Side-chain variants of a minibinder against a Blautia G5 domain protein

The starting design was a 75-residue minibinder that laid its first helix and fourth strand against a G5 domain protein from Blautia. All structures and binding changes described here were predicted by computer, and none was measured.

Target sequence: MMKNKWKITAAAILGTAGILTAGYLYWCTTLDDKVIWKDVSINWVALQGKTIEAAEKAVQEQFKKDYQDSEITVSLAEKNYEVKIFPVLSLNASREIREAYRPGHGKWYVRGMDKIKLKDQEPVSLEILPKASEPEKLDEAIRKTGIEKVNTVKETTWDQDKTSRK

Starting binder sequence: QPKPPIRRLKDAKNIQEFLDEAPPVIPEFINKALAGEGLVKQPDGTYEGENIFILPDGREITVTIRFVIEYAKPQ

Folding the sequences together gives this model.
């Protein structure tokens, strides 16, 4: 008698859990999209609501706006040589964008749980620094200024035939 | 005010040889400046960093980087 009431209670709990599970899984099927759910910004670019491709593009456009006019000045003997360095710079935010995309885009039956967890999370602001990642391009850009030719006249006054005849 | 870093070049006798010795050094300076190291705010609101290289004959090669944007400033 006591075992029979326990079996009825357990069956009701399992039946209720089954109904709730089916409802949850149905809800998960309605949450299929390709946009970033997490409230994340990278270098002041908001990623929420963007696809991965749109997020990459927005971050790279902001990088260009911020650094497109970046220069170095190389000075020798009171002469200045300006070198544009933006082509030498790169920004890689792909890892951080993929991490921002991960909630809601793993296993389909986890989407509802991810949505719930994201409601309680604080907005995240990331700063990703560019790098001078193309040293050969930098070297080429500096040499194009002609700065390396300044020294030949000073060192070779008596050696002018060698310099002038090349 | 921080003094600019100074590096004496051992083997570079002229600017041509400086460029052969400099490829790892100038990108390193640029990367440090991009991280906000060694920048001095100028009266016009821009930020400048400077690094000095001294040739064996005593001549100075100055590399200056200049930014208009403020680093680490939140909205």
């Amino acid at each position: 008698m006591m075992k029979n009431k326990w079996k009825i209670t357990a069956a009701a709990i399992l039946g209720t859990a089954g109904i709730l599970t089916a409802g949850y899984l149905y809800w998960c099927t309605t949450l299929d999209d390709k946009v970033i759910w997490k409230d994340v910004s990278i270098n002041w670019v908001a990623l929420q609501g963007k696809t991965i491709e749109a997020a990459e593009k927005a971050v790279q456009e902001q990088f260009k706006k911020d650094y497109q006019d970046s220069e170095i000045t190389v000075s020798l003997a009171e002469k200045n040589y300006e070198v544009k360095i933006f082509p030498v710079l790169s920004l890689n935010a792909s890892r951080e964008i993929r991490e921002a995309y991960r909630p809601g885009h793993g296993k389909w039956y986890v989407r509802g749980m991810d949505k719930i967890k994201l409601k309680d999370q604080e907005p995240v602001s990331l700063e990703i620094l560019p790098k001078a990642s193309e040293p050969e391009k930098l070297d080429e850009a500096i040499r194009k200024t002609g700065i390396e030719k300044v020294n030949t006249v000073k060192e070779t006054t008596w050696d002018q035939d060698k310099t002038s005849r090349k | 005010q921080p003094k600019p870093p100074i590096r004496r070049l051992k083997d570079a006798k002229n600017i041509q040889e400086f460029l052969d010795e400099a490829p790892p050094v100038i990108p390193e300076f640029i990367n440090k400046a991009l991280a906000g190291e060694g920048l001095v705010k100028q009266p016009d609101g821009t930020y400048e960093g400077e690094n000095i290289f001294i040739l064996p004959d005593g001549r100075e090669i100055t590399v200056t980087i200049r930014f208009v944007i403020e680093y680490a400033k939140p909205q």

Along the binder's helix, I15 and L19 rested on a patch including target L76, I142 and I147, and D20 formed a salt bridge with target R143. Farther along, binder I26, P27 and I30 gathered around target L138, while N31 and L34 met the target loop from P130 to A132. The binder's strand paired with target T73 and S75 through backbone hydrogen bonds, and the following loop reached target Y67. Each variant was made from, and compared with, the best design so far, called the reference.

The first variant combined I30N and N31M, and predicted binding worsened sharply. Binder I30 had sat among target I72, I85, A132 and L138, while binder N31 hydrogen-bonded to the A132 backbone. The variant could not be placed reliably. A polar amide in a nonpolar site and the removal of a hydrogen-bonding group were both plausible causes.

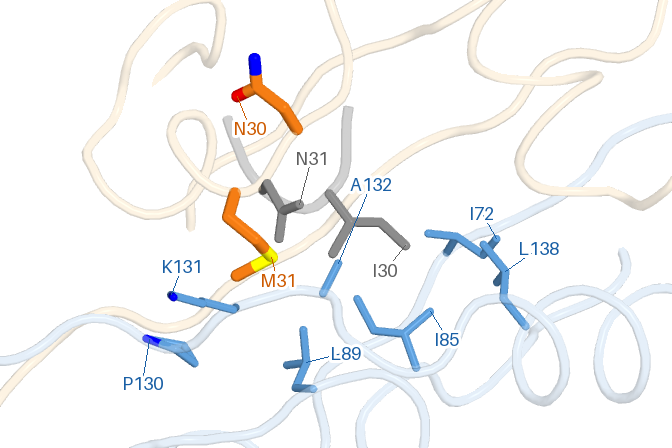
I30N and N31M near target I72, I85, A132 and L138, with old side chains in gray, new ones in orange and target residues in blue. Throughout, dashed lines are the polar contacts of just the one model drawn; the text counts only contacts that most of the models share.

Against the reference, the N31H and Y71I variant lost heavily on predicted affinity and had no dependable pose. Histidine may not have reproduced the bond from binder N31 to target A132, and isoleucine lacked the ring that binder Y71 had laid on target Y67. The two effects could not be separated.

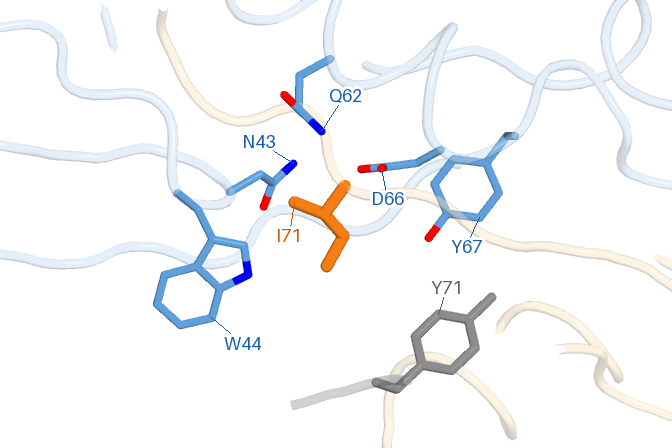
Y71I, overlaid on the earlier pose, near target D66 and Y67.

The I61Y and R66N substitutions, both in the strand, greatly reduced modelled affinity. Binder I61 had leaned on target L76, whereas binder R66 only grazed target E71. Tyrosine may have been too bulky beside L76, but no trustworthy complex emerged to show this.

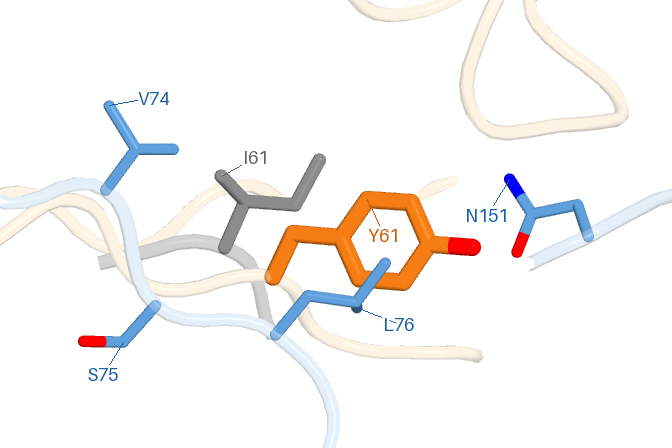
I61Y, overlaid on the earlier pose, near target V74, S75 and L76.

For L34E with T62V, the prediction was strongly affinity-reducing, and the binding mode was unresolved. Binder L34 had nestled against target Y67, P130 and K131, while binder T62 bonded to target S75 through its backbone, as valine also could. The cost of partly burying a glutamate seemed the likelier explanation.

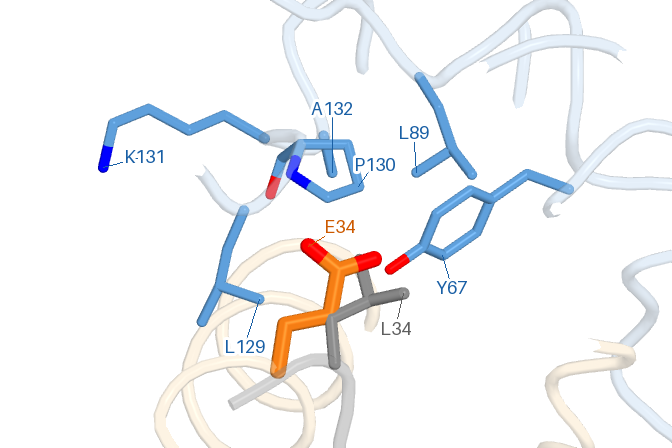
L34E near target Y67, P130 and K131.

Next came Q16S, with which computed binding improved greatly. The glutamine on the binder's helix had only brushed target R143, E148 and N151, but serine hydrogen-bonded to E148. Its short side chain probably positioned a donor with little flexibility to lose. This variant replaced the starting design as the reference.

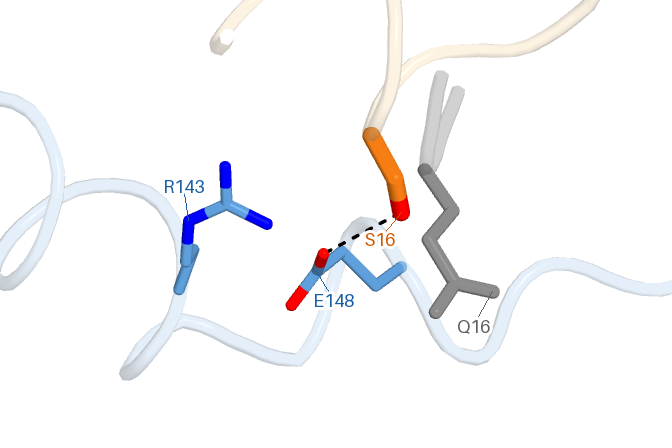
Q16S near target R143 and E148.

Against this reference, the I65Y variant lost by a wide margin on predicted affinity. Binder I65 had projected from the strand onto target I72 and I85, and with tyrosine there was no convincing docked arrangement. This aliphatic patch presumably had little room for a ring tipped with a hydroxyl.

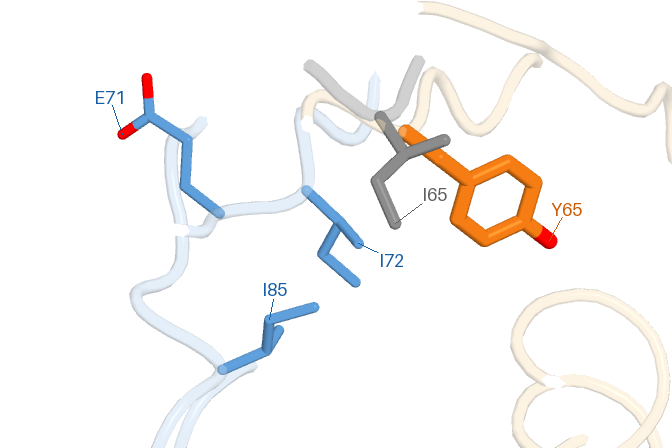
I65Y near target E71, I72 and I85.

The L19F and N31R substitutions sharply reduced expected affinity. Binder L19 had touched target I142 and R143, but phenylalanine kept only I142. Arginine at binder position 31 gave up the bond to target A132 and found no steady partner. The bond from binder S16 to target E148 and the contact of binder P27 with target L138 also disappeared, suggesting a disturbed helix, although binder F67 gained target I85.

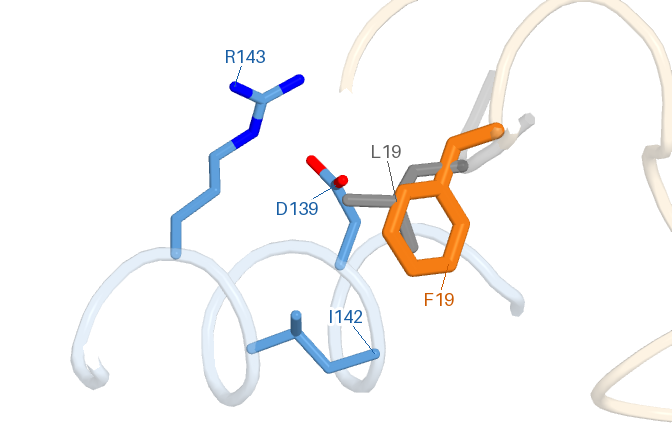
L19F near target D139, I142 and R143.

The pairing of I30Y and Y71M was computed to be strongly affinity-reducing and left the binder's placement uncertain. Tyrosine may have overfilled the site of binder I30 among target I72, I85, A132 and L138. Methionine also removed the ring and hydroxyl of binder Y71, which in this reference both touched and hydrogen-bonded to target Y67.

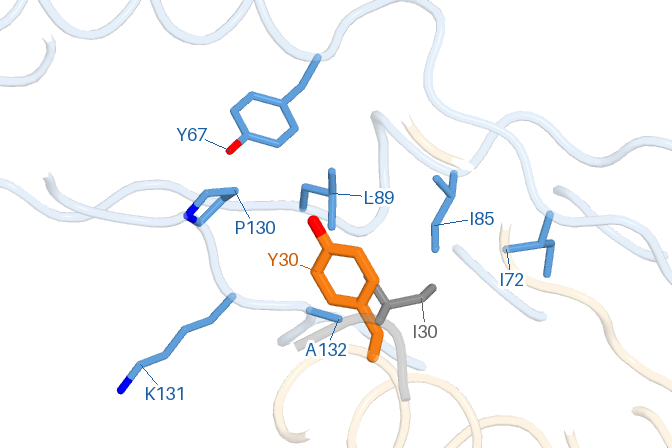
I30Y near target I72, I85 and A132.

With L34W alone, predicted binding worsened greatly, and no reliable pose remained. The mutation kept binder position 34 hydrophobic but enlarged it considerably. The space that leucine had occupied between target Y67, P130 and K131 therefore appeared to select for size and shape as well as nonpolar character.

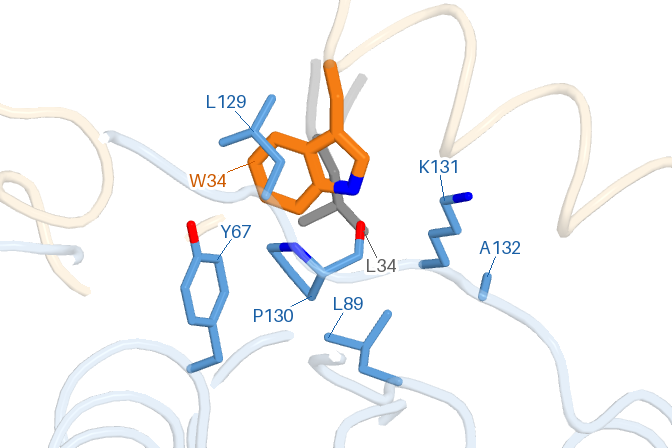
L34W near target Y67, L89, P130 and K131.

Against the reference, the R59T and T62I variant won on predicted affinity. Binder R59 had by now only skimmed target L76 and V150, and threonine was similarly marginal beside target L76 and T152. Binder I62 kept the backbone bond to target S75, while binder I30 and N31 lost their packing on target L138 and K131, respectively. These contacts did not explain the gain. Both mutations were carried forward.

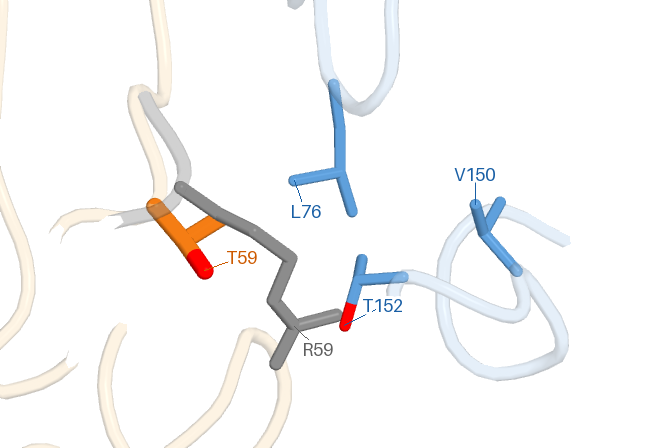
R59T near target L76, V150 and T152.

The I61L and A72Q substitutions greatly reduced computed affinity. Binder I61 lay only lightly against target V74, S75 and L76, and leucine settled more closely on V74 and L76. Binder position 72, in a loop, had no lasting target contact in either form. Nothing in these contacts accounted for the loss.

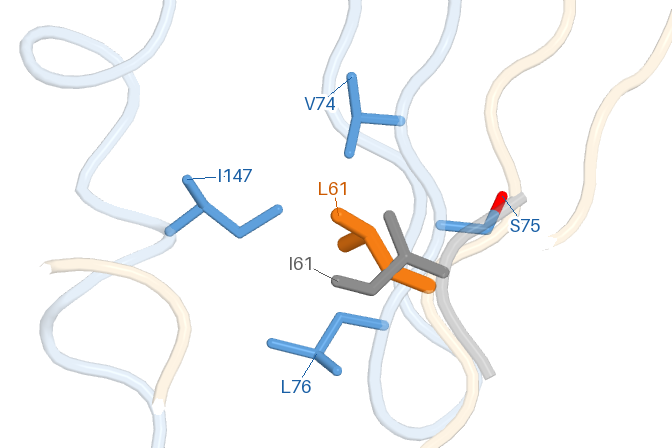
I61L near target V74, S75 and L76.

For D20K with V63I, the prediction was affinity-reducing. Lysine at binder position 20 ended a close approach of like charges with target D139, but sacrificed the salt bridge to target R143. Binder I63 covered target I72 and V74 as valine had, and binder I30 regained target L138. The charge reversal was the more evident suspect, though it was not tested alone.

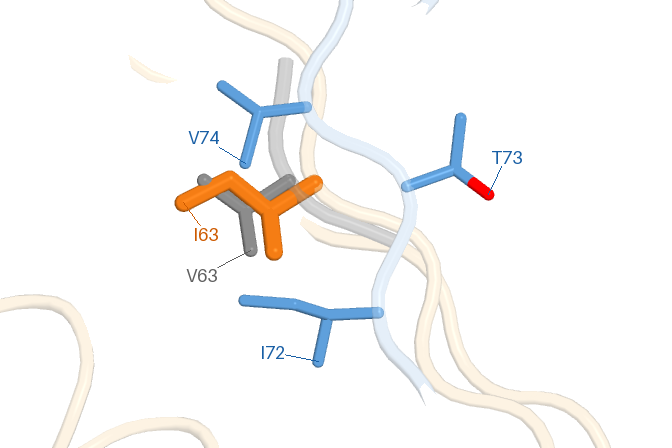
V63I near target I72, T73 and V74.

When I62T restored the earlier threonine, modelled binding held. Either residue bonded to target S75, as expected for strand pairing through main-chain atoms. This implied that R59T had supplied most of the earlier joint gain. The reference kept I62.

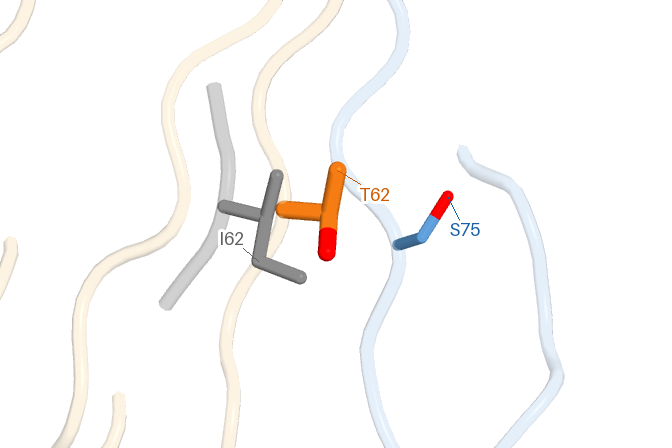
I62T beside target S75.

Compared with the reference, the P23M and Y71P variant came out ahead on predicted affinity. Binder P23 had made no steady contact, whereas methionine reached target L138 and D139 and may also have suited the helix better. Binder Y71 had lately rested on target D66, and proline merely grazed target Y67. Elsewhere, binder S16 gained a hydrogen bond to target R143 and binder I69 settled on target D66 and Y67, while binder P27 and I30 left target P135 and I85, respectively. Neither mutation could be credited alone, and both entered the reference.

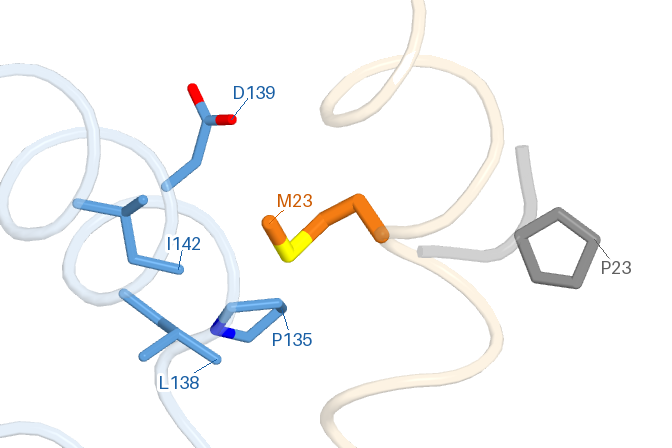
P23M, with the old binder overlaid on the new pose, near target L138, D139 and I142.

The I61L substitution by itself reduced predicted affinity. Leucine again turned a glancing contact into packing on target V74 and L76, while binder M23 gained target I142 and binder I30 gained target L138. Added contact thus did not guarantee a better design. Beta-branched isoleucine may have supported the binder's strand better than leucine did.

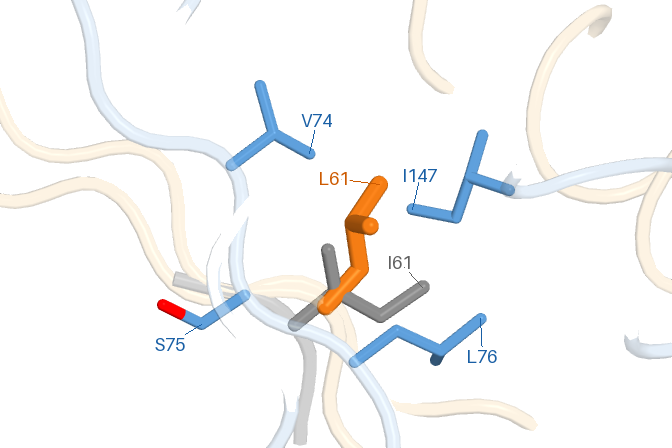
I61L near target V74, L76 and I147.

I15F was computed to be essentially affinity-neutral. Both side chains at this helix position touched target I147 and E148, but the ring exchanged target L76 for V74 and I142. The patch seemed broad enough to accept a larger hydrophobic group without rewarding it, and the reference retained I15.

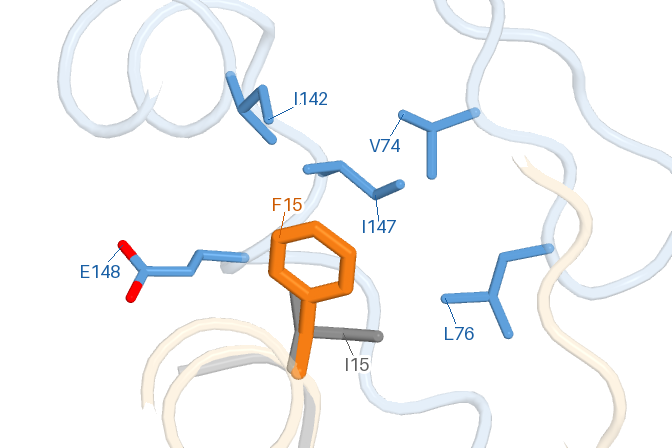
I15F near target V74, L76, I142 and I147.

With S16D, predicted binding stayed about the same. Binder S16 had hydrogen-bonded to target R143 and E148. Aspartate formed a salt bridge with R143 but brought its negative charge close to E148, so attraction and repulsion may have cancelled. Serine was kept.

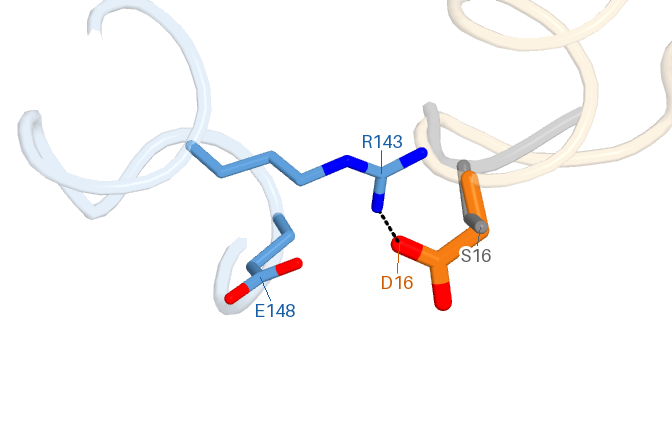
S16D near target R143 and E148.

Against the reference, the M23L and I61L variant lost on modelled affinity. Binder L23 kept target D139 but traded L138 for I142 and R143, and binder L61 again lay on target V74 and L76. Binder I15 lost target I147, binder S16 lost its bond to R143, and binder L19 shifted from target I142 to E148. Because I61L had been unfavorable alone, the loss could not be assigned to M23L.

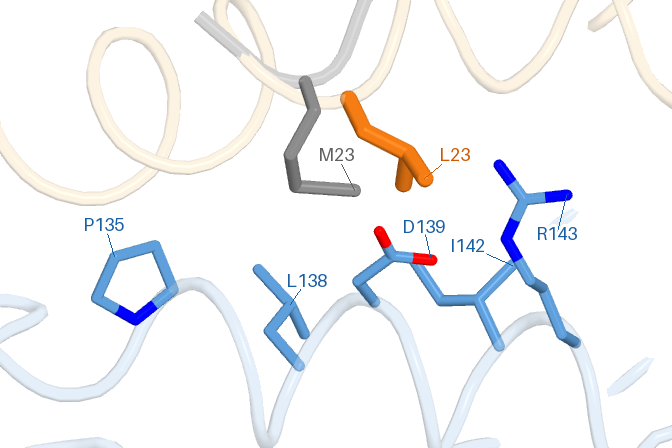
M23L near target L138, D139, I142 and R143.

The best design overall carried Q16S, P23M, R59T, T62I and Y71P. Its predicted binding was far better than that of the start, and its interface was modelled with confidence.

Final binder sequence: QPKPPIRRLKDAKNISEFLDEAMPVIPEFINKALAGEGLVKQPDGTYEGENIFILPDGTEIIVTIRFVIEPAKPQ

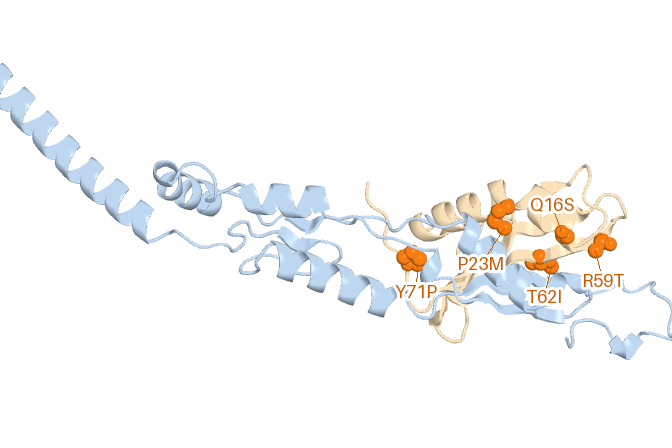
The final complex, with the target in pale blue, the binder in pale orange and side chains that differ from the start as orange spheres.

For this target, the predictions favored a binder helix with a row of moderately sized hydrophobic side chains: I15 and L19 at the patch around target I142 and I147, M23 and I26 on target L138, I30 against target I72 and A132, and L34 beside target Y67 and P130. They also favored a short polar residue at binder position 16, near target R143 and E148. The best design retained binder D20 for its salt bridge with R143 and binder N31 for its bond to the A132 backbone.

Along the strand, the predictions favored backbone pairing of binder positions 62, 64 and 66 with target S75, T73 and E71, isoleucine at binder positions 61 and 65, and probably threonine over arginine at 59. Binder position 15 tolerated phenylalanine, and 62 accepted threonine or isoleucine. The clearest choices to avoid were tryptophan at 34, tyrosine at 65 and leucine at 61. Replacing binder L19, D20, I30 or N31 also looked unfavorable, although that evidence came only from paired mutations.